Interviewer: The target is the bacterial 50S ribosomal protein L29: MARGWESKAIESQQDDAERKPAERSPLTPDERARLQQRAGLQLALAETQAQMGAACRPAHREMLKLRLDAIQDQLKDL

The starting nanobody, numbered sequentially, is: QVQLQESGGGLVQAGGSLRLSCAASGSIFSILLMGWYRQAPGKQRELVAAISSRGRTAYANSVKGRFTISRDNAANTVYLQMNSLKPEDTAVYYCNVLPLPVPLNAADYWGQGTQVTVSS

Designer: Every structure here, and every verdict on binding, comes from computation rather than measurement.

Interviewer: Do Y59Q in CDR2 and L104R in CDR3 make this a better binder?

Designer: No, it is predicted to be no different. Binder position 59 only grazes the target's A59 and E62, and 104 only grazes its L43, before and after. Such peripheral positions seem to tolerate polar replacements. The parent sequence stays.

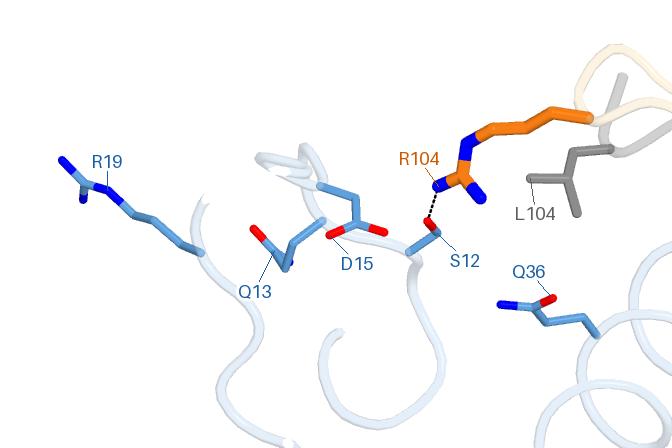
L104R near target Q13, R19 and Q36, with the old side chain gray, the new one orange and target residues blue. Throughout, dashed lines are the polar contacts of just the one model drawn; some don't hold up in repeat predictions, and the text doesn't count them.

Interviewer: How does a variant with L32Q and L33F in CDR1 and L100E in CDR3 compare with the parent sequence?

Designer: It probably underperforms, and is dropped. In the parent, L32 rests against the target's I71 and Q74, L33 against its L66 and R67, and L100 against its Q74. The variant has no reliable placement. Making two leucines polar while enlarging another plausibly spoils the hydrophobic fit.

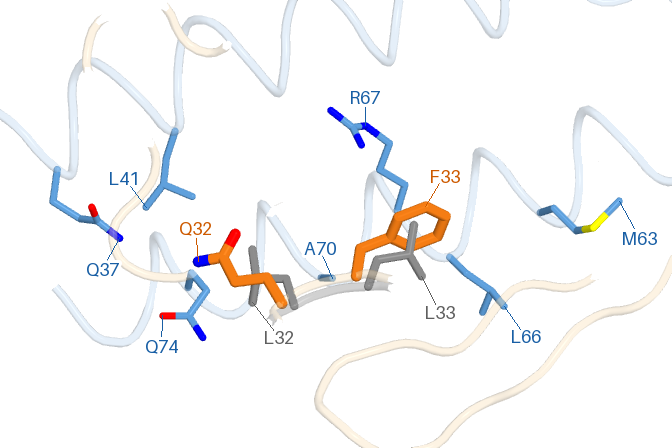
L33F and L32Q with target L66, R67, A70 and Q74.

Interviewer: What do L33Q and, in CDR3, L98I do to affinity?

Designer: Predicted affinity falls sharply, so neither is kept. The binder's L33 and L98 both lie against target R67, with L33 also reaching L66 and L98 reaching I71. No convincing complex emerges afterwards. A polar amide at 33 or earlier branching at 98 could each disturb that packing.

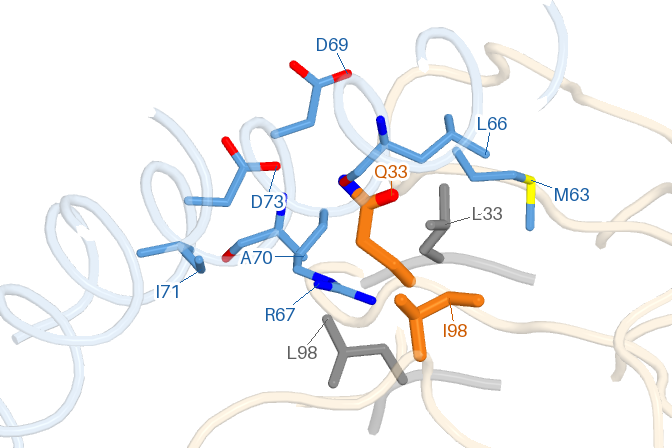
L33Q and L98I with target L66, R67 and I71.

Interviewer: Does binding survive F29R in CDR1 together with L98F?

Designer: Yes, and it is predicted to improve greatly. Binder residue 29 has no lasting contact in either form. F98 meets the target's R67 and I71 as leucine did, but its broad ring may cover them better. CDR3 also resettles: L100 and P101 gain packing on target Q37 and G40 respectively, while V102 and A106 lose theirs. The ring is the more obvious explanation, though the mutations come together. Both enter the parent sequence.

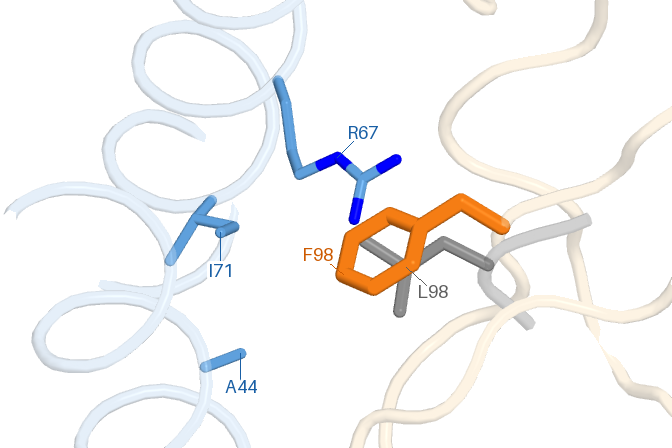
L98F with target A44, R67 and I71.

Interviewer: What's the likely effect of L32I, R54H in CDR2 and P101L in CDR3?

Designer: Likely a gain in binding, with a shifted pose. Where L32 touched the target's A70 and Q74, I32 sits against its L41, A70 and I71, a hydrophobic patch well suited to isoleucine. H54 gives up arginine's salt bridge to target D73, but packs against D73 and Q74 and hydrogen-bonds to D77. L101 loses proline's contacts, including a backbone hydrogen bond to target Q37. Meanwhile the binder's S30 and the backbone of I31 gain hydrogen bonds to Q74. All three mutations carry forward.

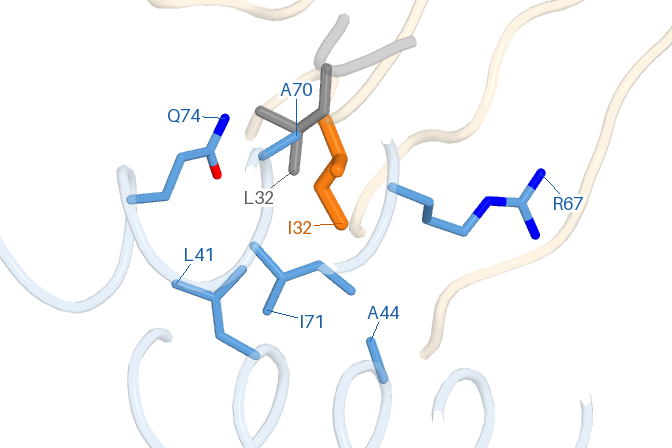
L32I with target L41, A70, I71 and Q74.

Interviewer: Which way does binding move with S30G in CDR1, S53Y in CDR2 and D108S in CDR3?

Designer: Steeply downward, in the prediction. Both serines hydrogen-bond to target Q74 in the parent. G30 loses contact, Y53 merely leans on Q74, and the backbone bond from binder I31 disappears too. S108 cannot replace aspartate's salt bridge to target R67. Losing these polar links together probably explains the drop, and the parent sequence stands.

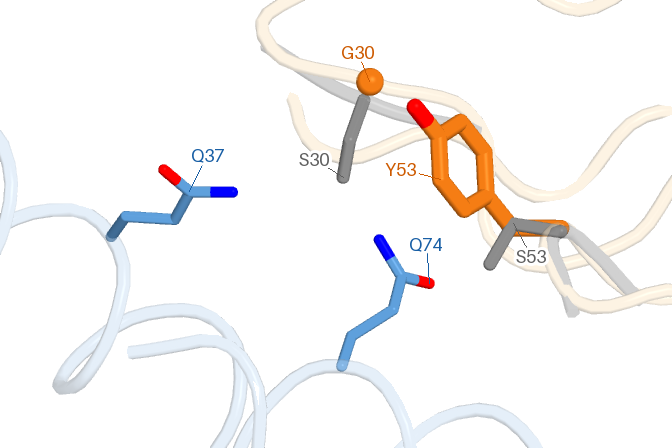
S53Y and S30G with target Q37 and Q74.

Interviewer: Does I32Y alone make a better binder?

Designer: No, a much worse one by prediction, and it is discarded. I32 fits against the target's L41, A70 and I71, whereas the tyrosine variant finds no dependable pose. That space probably cannot take a large ring with a polar tip.

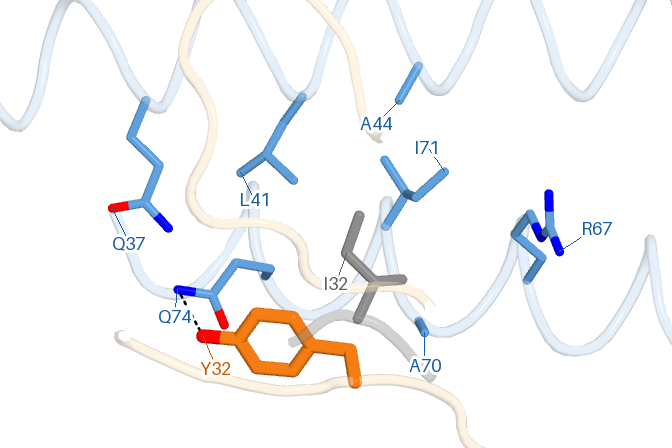
I32Y with target L41, A70, I71 and Q74.

Interviewer: How do R29D and L33F measure up against the parent sequence?

Designer: They probably underperform it by a wide margin, and are left behind. R29 now lies along target Q37, and L33 against target L66 and R67. The variant cannot be placed with confidence. Aspartate shortens residue 29 and reverses its charge, while phenylalanine may crowd position 33. L33F has now appeared in two losses, but never alone.

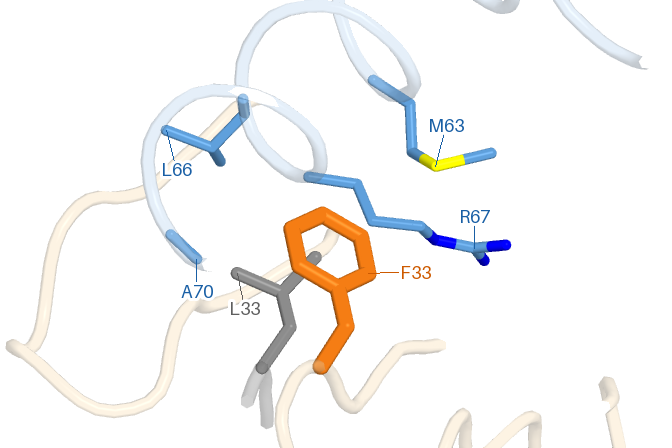
L33F with target M63, L66, R67 and A70.

Interviewer: What happens to affinity with S30N and F98L?

Designer: It is expected to decrease greatly, so the parent sequence holds. S30 hydrogen-bonds to target Q74 and F98 covers target R67, but the variant has no trustworthy pose. Asparagine may be the wrong shape for that bond, and leucine lacks the flat face that suits an arginine. Either could be responsible.

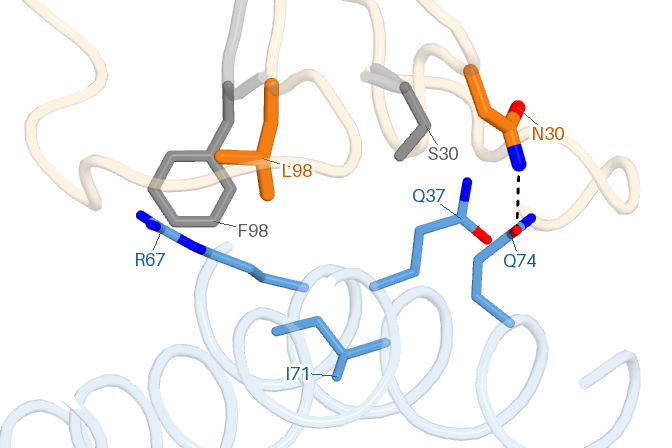
S30N and F98L with target Q37, R67, I71 and Q74.

Interviewer: Does binding come through H54R and F98Y intact?

Designer: Yes, intact in the prediction, though with no gain to carry forward. R54 replaces histidine's hydrogen bond to target D77 with salt bridges to D73 and D77, and gives up the packing on Q74. Y98 lies against target R67 just as phenylalanine does. Each replacement seems to preserve the useful chemistry: a partner for the acids, and a ring for the arginine.

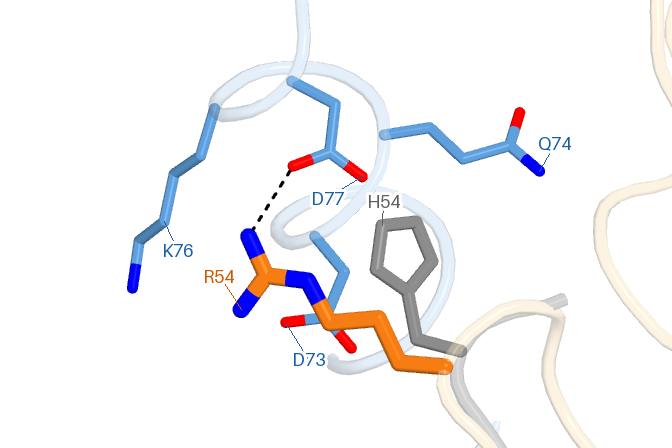
H54R with target D73, Q74 and D77.

Interviewer: What should we expect from I31T in CDR1, R56H in CDR2 and F98L?

Designer: Likely a large loss in binding, with no clear pose, so none is retained. In the parent, I31's backbone bonds to target Q74, while R56 stretches over target L66 and D69 and forms a salt bridge with D73. Histidine is shorter and mostly uncharged, so it probably cannot do that job. The ring facing target R67 is also gone again, which leaves the cause unresolved.

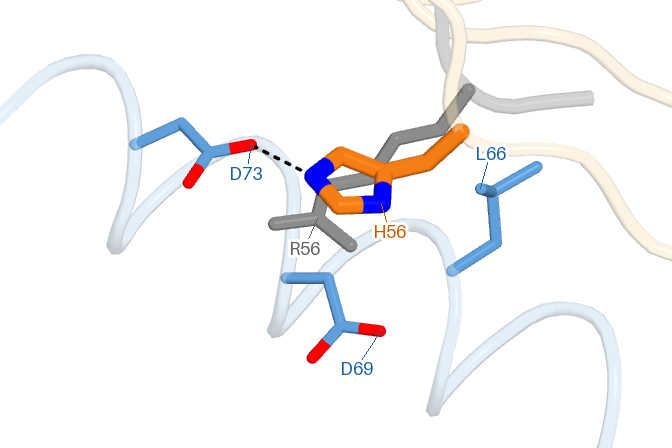
R56H with target L66, D69 and D73.

Interviewer: In which direction do S30T and R56K push binding?

Designer: Neither, according to the prediction, and the parent sequence is unchanged. T30 keeps a hydroxyl and the hydrogen bond to target Q74. K56 loses arginine's contact with target L66 but forms salt bridges with both D69 and D73. A small hydroxyl side chain at 30 and a long positive one at 56 appear sufficient.

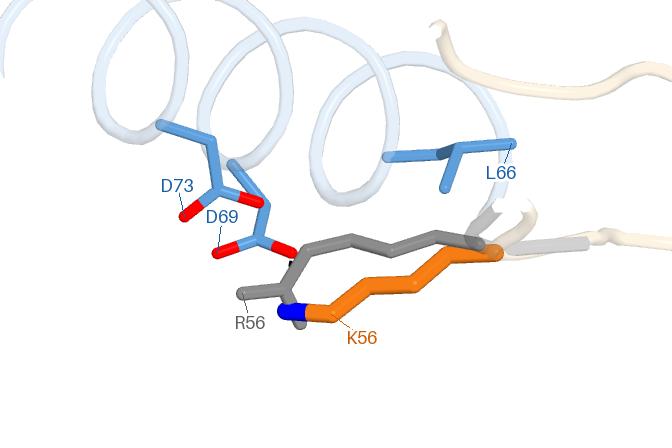
R56K with target L66, D69 and D73.

Interviewer: Do I32L, H54R and, in CDR3, P103L make a better binder?

Designer: No, the predicted binding is far weaker, and they are set aside. L32 leaves the target's L41, A70 and I71 for Q74, and the hydrogen bonds from binder S30 and I31 to Q74 vanish. R54 pairs with target D73 but misses D77, and residue 103 has no stable contact either way. Since H54R was tolerated alongside F98Y, I suspect leucine at 32, whose different branching may pull CDR1 out of position.

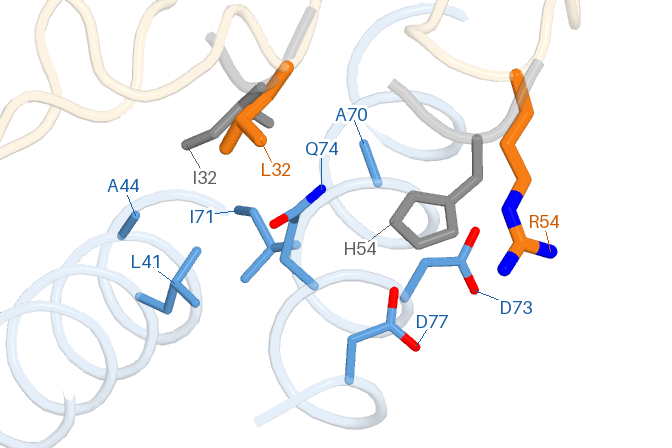
I32L and H54R with target L41, A70, I71, D73, Q74 and D77.

Interviewer: How does L33V, with V102I in CDR3, compare with the parent sequence?

Designer: It probably underperforms, so it goes no further. V33 still touches target R67 but no longer reaches L66, and residue 102 makes no consistent contact before or after. The binder's R29 and S30 gain hydrogen bonds to target Q36 and Q37, apparently too little to offset the shorter side chain and L100's lost packing on Q37.

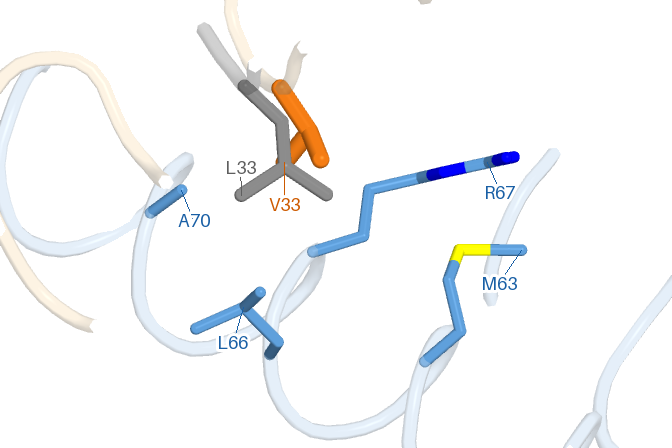
L33V with target M63, L66, R67 and A70.

Interviewer: What is the effect of I32V on affinity?

Designer: Modelled affinity decreases, and isoleucine stays. V32 keeps the target's A70 and I71 but loses L41, and the surrounding contacts shift as in the previous variant. Valine has the same branching with one carbon fewer, so it probably underfills the site, where tyrosine seemed to overfill it.

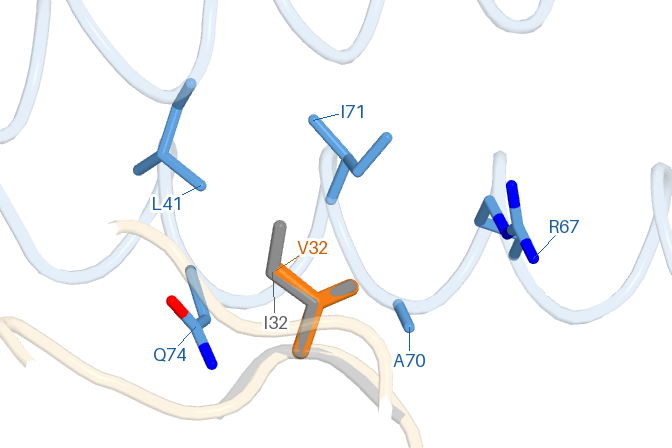
I32V with target L41, A70 and I71, the old binder overlaid on the new pose.

Interviewer: Does binding survive S53R along with F98P and A106N in CDR3?

Designer: No, it is predicted to weaken greatly, and the variant is dropped. R53 trades serine's hydrogen bond to target Q74 for salt bridges to D73 and D77. P98 loses target R67, and N106 loses alanine's faint contact with target A44 and E47. The pose shifts, and CDR1's hydrogen bonds to Q74 break. The new charge pairs apparently cannot make up for these losses.

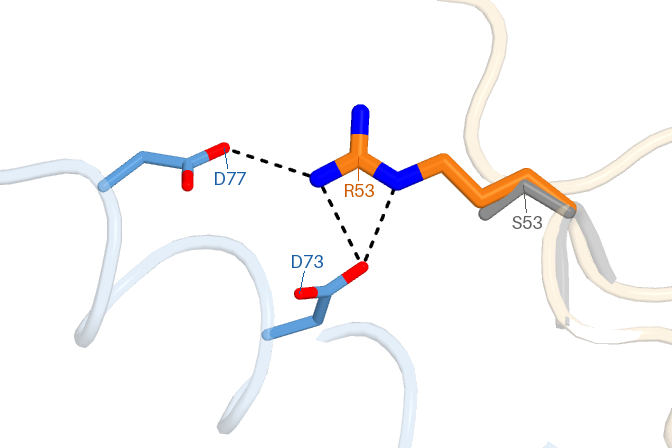
S53R with target D73 and D77, the old binder overlaid on the new pose.

Interviewer: What's the likely effect of P103T?

Designer: Likely a gain in binding, and it is kept. Neither side chain holds a contact with the target. The binder's R29 exchanges packing on target Q37 for a hydrogen bond to Q36, and S30 gains one to Q37. Those bonds also appeared in weaker variants, so the contacts don't explain the gain. Removing proline may let CDR3 settle more comfortably.

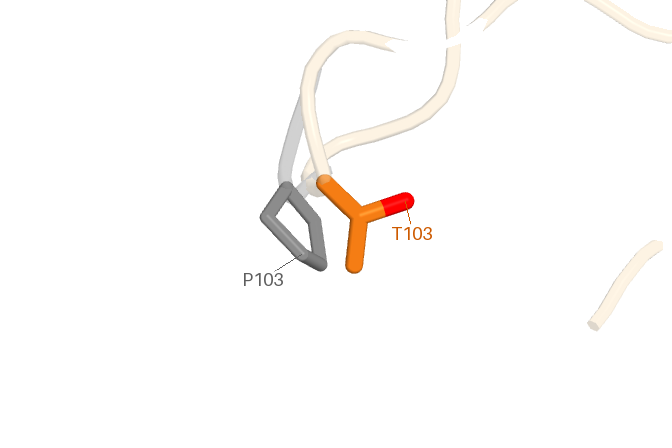
P103T, with no target residue close enough to be drawn.

Interviewer: Which design is best overall?

Designer: The one carrying F29R, L32I, R54H, L98F, P101L and P103T. It is predicted to bind far better than the start, with a confidently modelled interface. Its sequence is: QVQLQESGGGLVQAGGSLRLSCAASGSIRSIILMGWYRQAPGKQRELVAAISSHGRTAYANSVKGRFTISRDNAANTVYLQMNSLKPEDTAVYYCNVFPLLVTLNAADYWGQGTQVTVSS

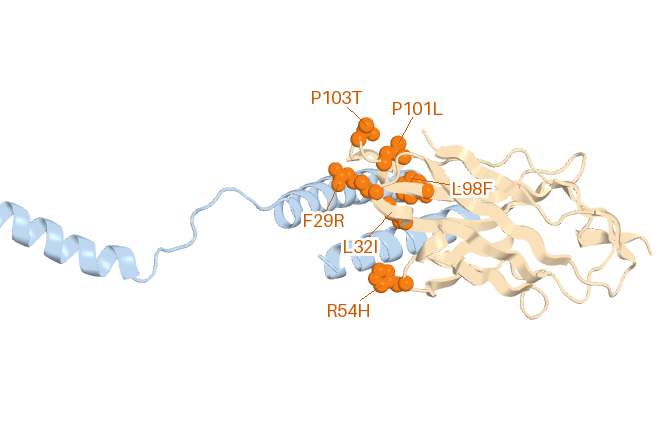
The final complex, with the target pale blue, the binder pale orange and side chains that differ from the start as orange spheres.

Interviewer: What does this target want from a binder?

Designer: The predictions favor closely fitted hydrophobic side chains on its helices, ringed by polar contacts. Binder position 32 prefers isoleucine against target L41, A70 and I71, with both valine and tyrosine faring worse. Leucine at 33 spans target L66 and R67, and every variant replacing it loses ground, though always alongside other mutations. R67 is best served by an aromatic ring at 98, phenylalanine or tyrosine, and an aspartate at 108. The binder's L100 covers target Q37, G40 and L41.

Target Q74 draws hydrogen bonds from serine or threonine at 30, the backbone at 31 and serine at 53. The target's acidic D69, D73 and D77 suit histidine or arginine at 54 and arginine or lysine at 56. At the edge, the binder's R29 bonds to target Q36, and threonine is favored over proline at 103.

The predictions argue against resizing 32 or 33, removing the ring at 98, and giving up the hydrogen bonds to Q74, even in exchange for new salt bridges.